The target is a bacterial protein of the histidine phosphatase family, and the binder is a nanobody. The site combines charged side chains, a glycine-rich loop and a patch of aromatic and aliphatic residues.

Target sequence: MPAIEVRRHTMRTPGGNHLDQSGVTLARLVGANLGPFSMVVTSPVTRAYETALAMGFAVDRTDAHLGLIPDVVDHGVTWNAGFAEWARASHSEPAVARYCTVLHDWCAKVASALPGDETALLISHGGVVEAIAVGCMRNADPGEVHAWGGAVRYTEGVRLTFDTHTRQFTGCAVIRVEEAPPDR

Starting nanobody: DVQLVESGGGLVHPGGSLRLSCAASGRPLSRYSTGWFRQAPGKDREFVAAIIRNGDSTYYADSVQGRFTISRDNDKNSVYLQMNSLKPEDTAVYYCAAGRSFGDDLSLEDVKYWGRGTQVTVSS

Numbering is sequential along each chain, with no antibody scheme applied. All structures are computed, and every binding outcome is judged from those models rather than measured.

The nanobody engages mainly through CDR3, where positions 100 to 113 lie, with help from CDR2 (the edited positions in the 50s) and the framework. Each variant is compared with the parent, the best design so far.

## Variant 1

The edits are R100L, F102L and S107I. In the parent, R100 forms a salt bridge with target D71, F102 nestles among target I69, V77, W79 and W86, and S107 hydrogen-bonds to target R12 and N17. The variant is predicted to bind far worse. It has no reliable placement, so new contacts are unknown. Losing a charge, an aromatic ring and a hydroxyl together may be too much.

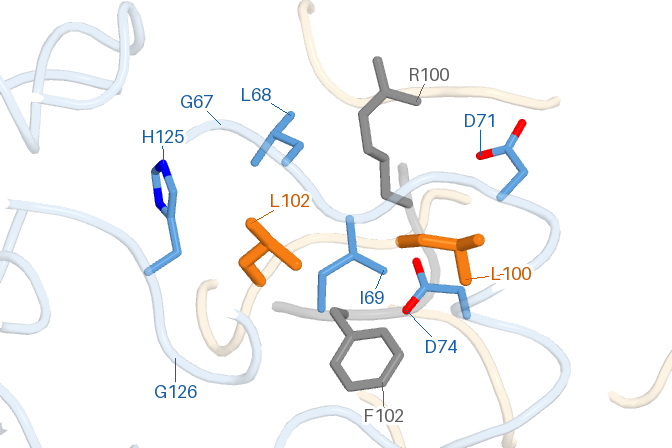
F102L and R100L near target I69, D71 and D74, with old side chains gray, new ones orange and target residues blue. Here and below, any dashes link polar atoms that lie close in one sampled model; some don't hold up in repeat predictions, and the text doesn't count them.

## Variant 2

N54G and G55S alter CDR2 residues without steady contacts, while S107G removes the hydroxyl bonded to target R12 and N17. Binding is predicted to be better, and this becomes the parent. The new residues only graze the target, but F102 reaches target G126 and the G103 backbone bonds to target R8. Glycine at 107 may let CDR3 settle closer, though the CDR2 edits could contribute.

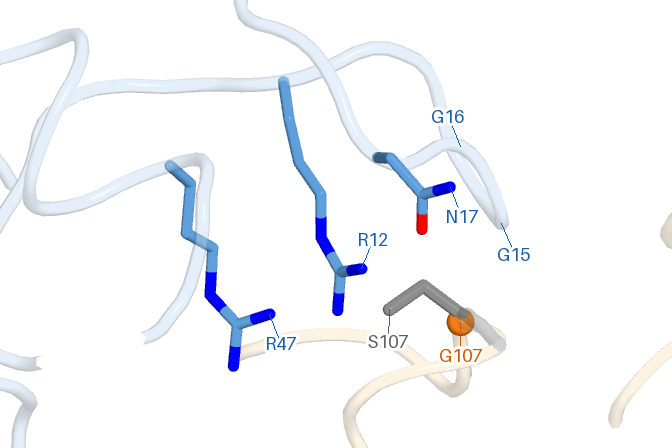
S107G beside target R12, G15, G16 and N17.

## Variant 3

This variant carries S55R, S101D and L108F. S101 hydrogen-bonds to target R47, while S55 and L108 make only glancing contact. It is predicted to bind worse. R55 rests against target W79, F108 stays peripheral, and D101 pairs with target R12 and R47, but D104 loses its bridge to R12. The neighboring acids may compete for that arginine.

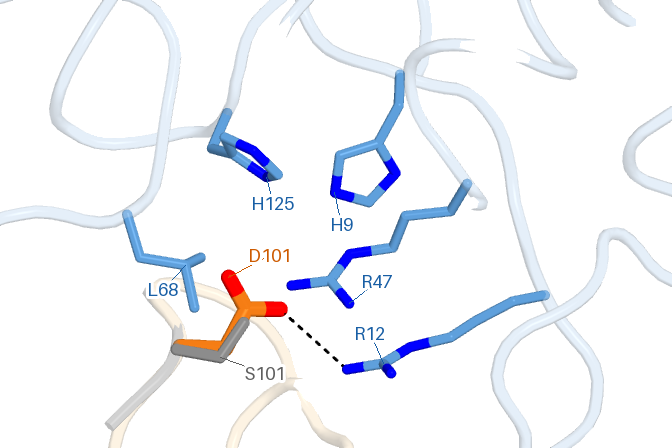
S101D near target R12 and R47.

## Variant 4

G54V, L106E and L108N replace residues that brush target W79, R12 and N17, respectively. Predicted binding is far worse, and the complex is too uncertain to show contacts. These peripheral residues may help shape the binder's loops.

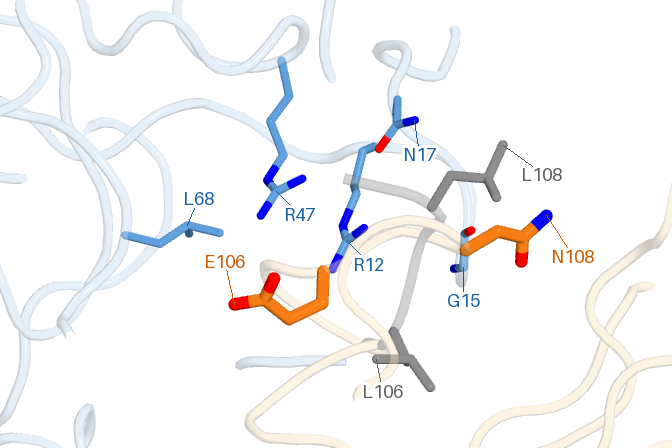
L106E and L108N near target R12, G15 and N17.

## Variant 5

Next come R53E, Y59K and G103T. R53 lies against target W79, Y59 against target P14 and R184, and the G103 backbone bonds to target R8 and Y154. The result is predicted to bind worse. E53 and T103 make only faint contact, K59 makes none that lasts, and D104 and D105 lose salt bridges. Giving up packing and backbone bonds without replacement probably explains the decline.

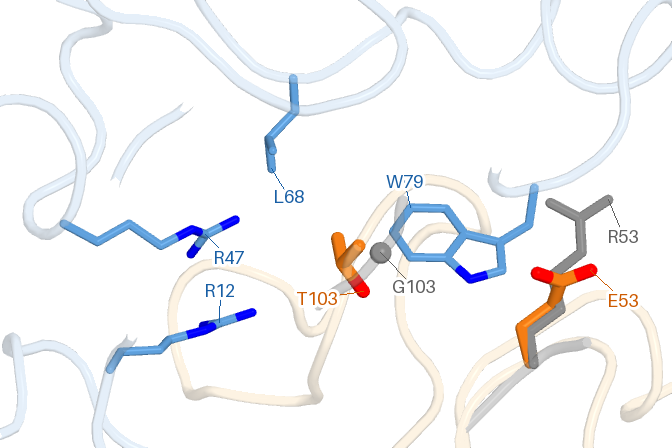
G103T and R53E near target R12, R47 and W79, with the old binder laid onto the new pose.

## Variant 6

The edits are G54D, G107M, L108M and Y113D. Y113 hydrogen-bonds to target D71, and the other three barely reach the target. Far worse binding is predicted, with no dependable arrangement of the chains. Methionine at 107 may crowd the target's G15 loop, and aspartate at 113 could repel target D71.

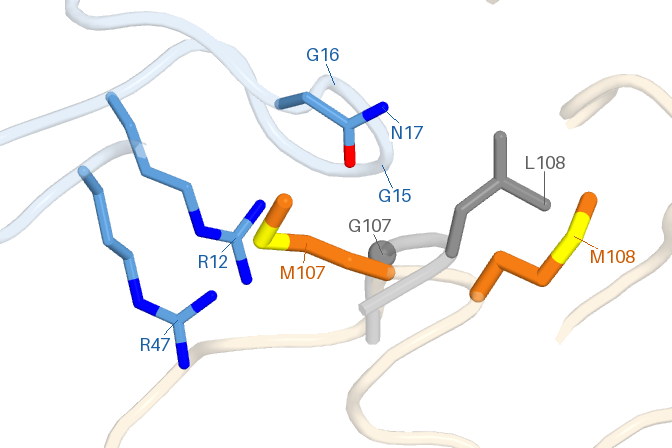
G107M and L108M beside target G15, G16 and N17.

## Variant 7

Here R27H in CDR1 joins G54K and D104E. R27 bonds to target H75, G54 skims target W79, and D104 pairs with target R12 and R47. This variant is predicted to bind worse. H27 loses contact, K54 takes up a place against W79 as R53 leaves it, and the longer E104 pairs with target R8 and R12 while pressing on target D183. Crowding that acid may cost something, as may releasing H75.

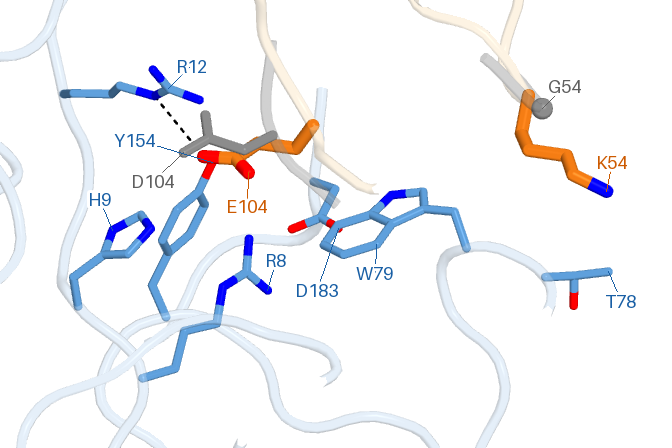
D104E and G54K near target R8, R12, W79 and D183.

## Variant 8

R100K, F102W and D105H change the salt bridge to target D74, the ring in the W79 pocket, and the acid paired with target R12 and R184. Predicted binding is about the same, so the parent stays. K100 keeps the bridge, W102 spreads to target N80, A81 and W86, and H105 retains a backbone bond to R12. The pocket appears to accept a larger ring, whose extra contact may offset the lost charge at 105.

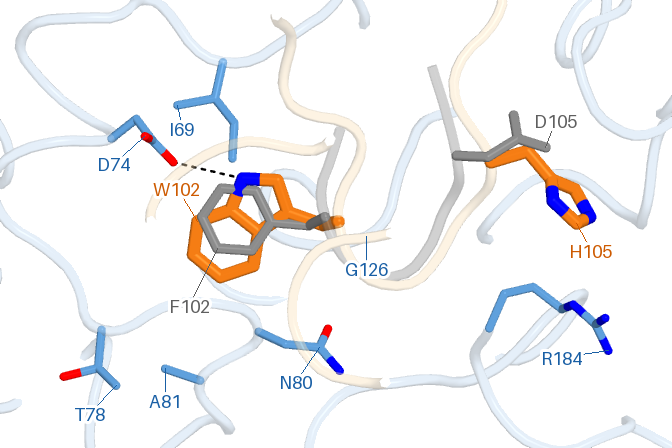
F102W and D105H near target I69, N80, A81 and R184.

## Variant 9

The edits are Y59D, D104A and Y113R. Y59 leans on target P14 and R184, D104 binds target R12, R47 and Y154, and Y113 bonds to target D71. The variant is predicted to bind far worse. D59 gains a salt bridge to R184, but A104 scarcely reaches the target and R113 finds no steady partner. Leaving the arginine cluster without an acid at 103 or 104 is a likely cost.

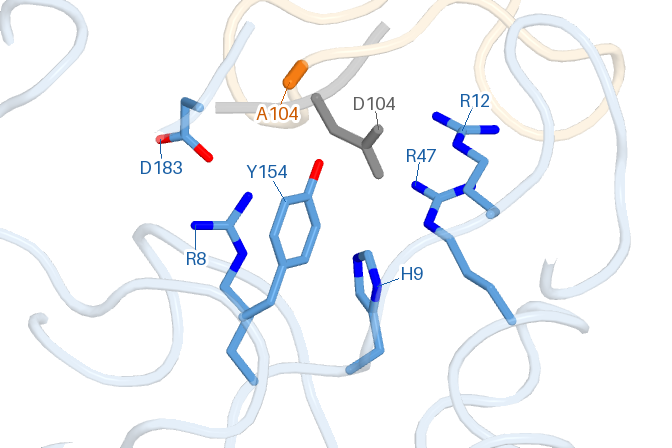
D104A near target R12, R47 and Y154.

## Variant 10

S101Y, G107F and E109L come together. S101 bonds to target R47, G107 lightly contacts target R12 and G15, and E109 bonds to the backbone and side chain of target T46. The prediction is for far worse binding, without a trustworthy pose. Leucine cannot make glutamate's side-chain hydrogen bonds, and the new rings may not fit.

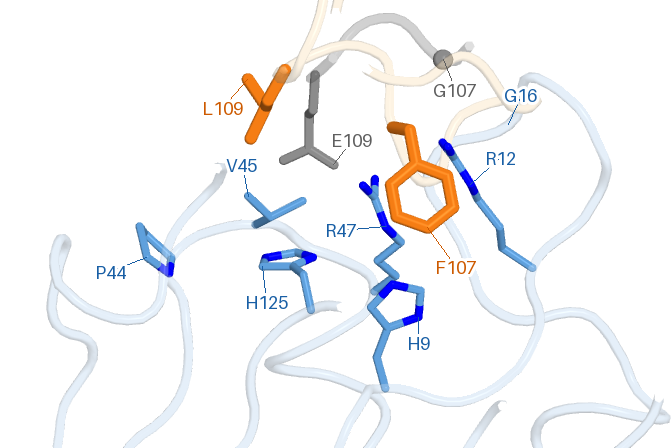
E109L and G107F near target R12, G16 and V45, with the variant laid onto the earlier design's pose.

## Variant 11

This variant has G103D, D105N, L108E and V111A. The G103 backbone bonds to target R8 and Y154, D105 pairs with target R12 and R184, L108 brushes target N17, and V111 has no steady contact. It is predicted to bind better and becomes the parent.

D103 now pairs with R12, while D104 gives up its salt bridges. N105 bonds to the backbone of target T13 and G15, the E108 backbone bonds to N17, and A111 stays clear. Moving the acid to 103 may suit the arginine cluster, while an amide at 105 suits exposed backbone, but no edit is isolated.

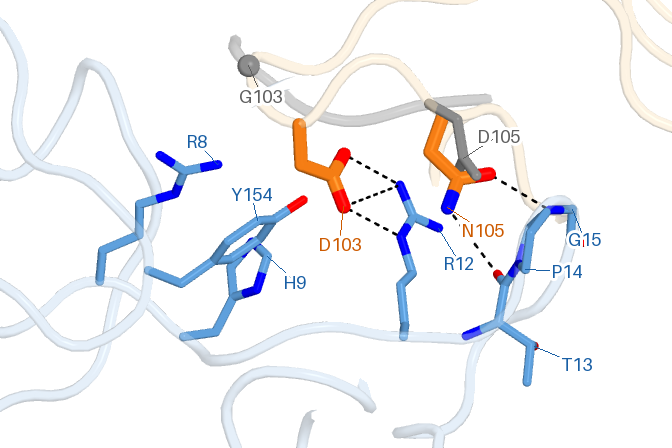
D105N and G103D near target R12, T13, G15 and Y154.

## Variant 12

R31S in CDR1 accompanies R100F and N105D. R31 grazes target H75, R100 binds target D74 and H75, and N105 bonds to the target's T13 and G15 backbone. Binding is predicted to be far worse. The S31 backbone bonds to H75 and D105 recovers its salt bridges, but F100 hardly meets D74. Losing the positive charge probably hurts, and aspartate at 105 may be less welcome now that 103 is acidic.

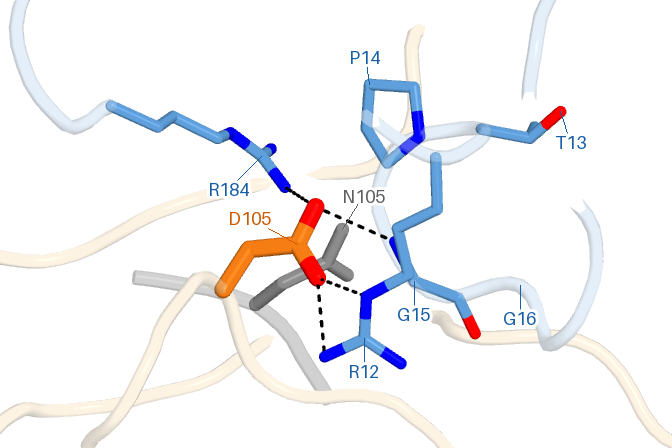
N105D beside target R12, T13, G15 and R184.

## Variant 13

The edits are R100K, G107D and K112T. R100 holds target D74 and H75, G107 skims the target's G15 loop, and K112 pairs with target D71. This combination is predicted to bind far worse. K100 switches to D71, which T112 nearly abandons, and D107 presses on target G16 and N17 as E109 loses contacts. Since variant 8 tolerated K100, suspicion falls more on 107 and 112.

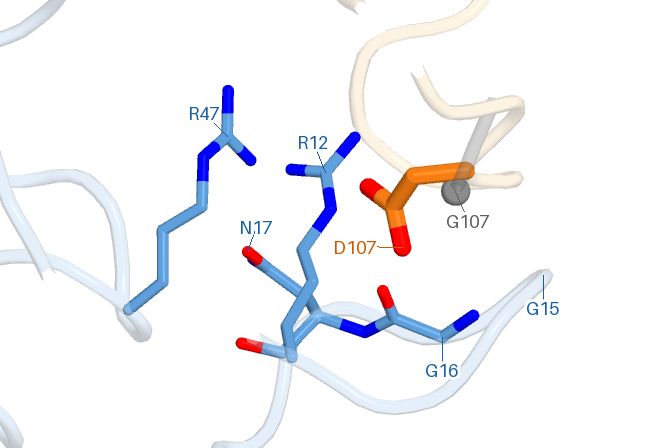
G107D beside target G15, G16 and N17.

## Variant 14

R31T, S57N and S101M replace a residue grazing target H75, one without steady contact, and one bonded to target R12. Better binding is predicted, making this the parent. T31 and N57 have no lasting partners, and M101 only brushes target R47, D74 and W79. Elsewhere, binder I52 gains contact with W79 and binder F47 with target P14. The edited residues' own contacts do not explain the gain.

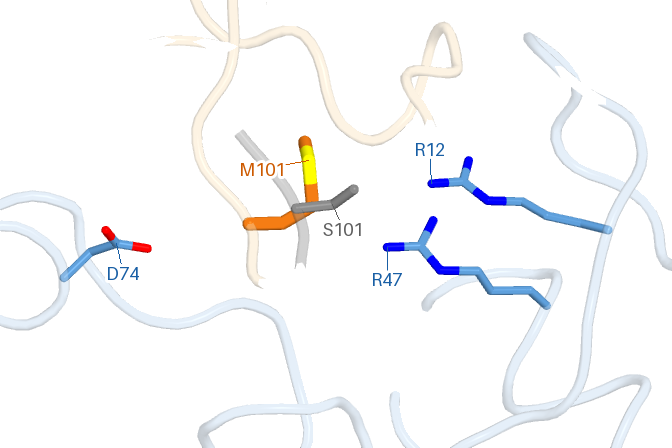
S101M near target R12, R47 and D74.

## Variant 15

The edits are I52Y, G54T, D103N and L106Y. I52 rests on target W79, D103 pairs with target R8 and R12, and G54 and L106 are peripheral. The variant is predicted to bind far worse. Y52 and T54 make no steady contact, Y106 grazes target G15, and N103 lies against W79 without the salt bridges. Neutralizing 103 is a plausible cause, alongside the loss of CDR2 packing.

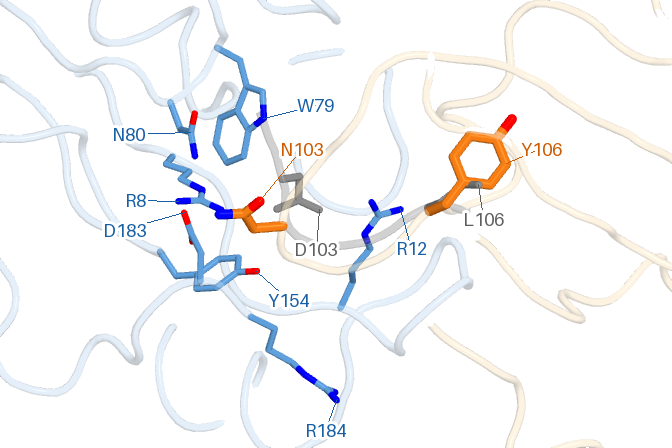
D103N and L106Y near target R8, R12, W79 and Y154.

## Variant 16

This variant carries R53L, R100S and D104N. Both arginines pair with target D74, while D104 bonds to the backbone of target R184 and sits near the like-charged D183. Predicted binding is worse. L53 keeps contact with target W79, S100 loses hold, and N104 bonds to the D183 backbone. Any relief from repulsion seems outweighed by the lost bridges to D74.

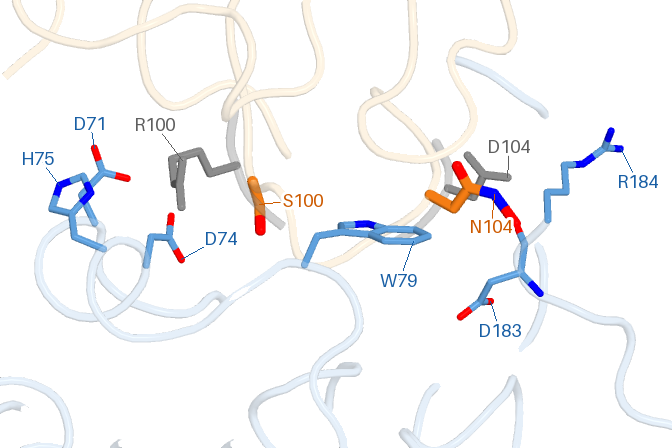
D104N and R100S near target D74, H75, D183 and R184.

## What the target wants

The best design is variant 14, predicted to bind far better than the start, with a confidently modelled interface. It carries R31T, N54G, G55S, S57N, S101M, G103D, D105N, S107G, L108E and V111A.

Final sequence: DVQLVESGGGLVHPGGSLRLSCAASGRPLSTYSTGWFRQAPGKDREFVAAIIRGSDNTYYADSVQGRFTISRDNDKNSVYLQMNSLKPEDTAVYYCAAGRMFDDNLGEEDAKYWGRGTQVTVSS

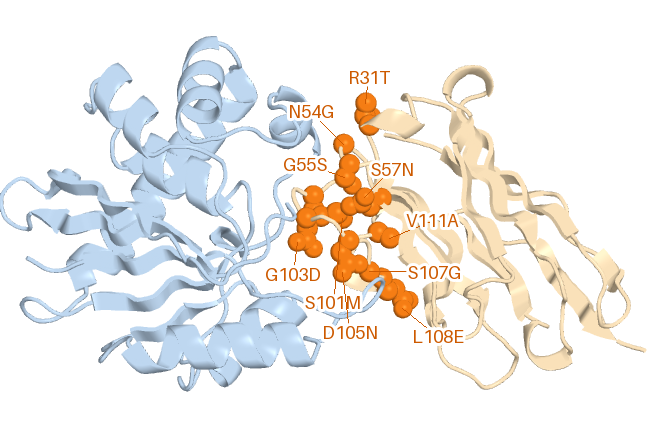
The final complex, with the target pale blue, the binder pale orange and side chains that differ from the start as orange spheres.

Because edits came in groups, preferences at single positions are inferences. The predictions favor an aromatic ring at binder position 102, in the pocket of target I69, V77, W79 and W86. They favor acids at 103 and 110 facing the target's R8, R12 and R47 cluster, and positive side chains at 53, 100 and 112 facing target D74 and D71. Along the target's loop, they favor asparagine at 105 and a tyrosine at 59 against P14, with glutamate at 109 bonding to target T46.

The predictions also favor glycine at 54 and 107, since every variant that enlarged either one fared worse. Avoid bulk at those positions, stripping the charge from 100 or 103, and crowding extra acids around target R12, where a new salt bridge may simply displace an existing one.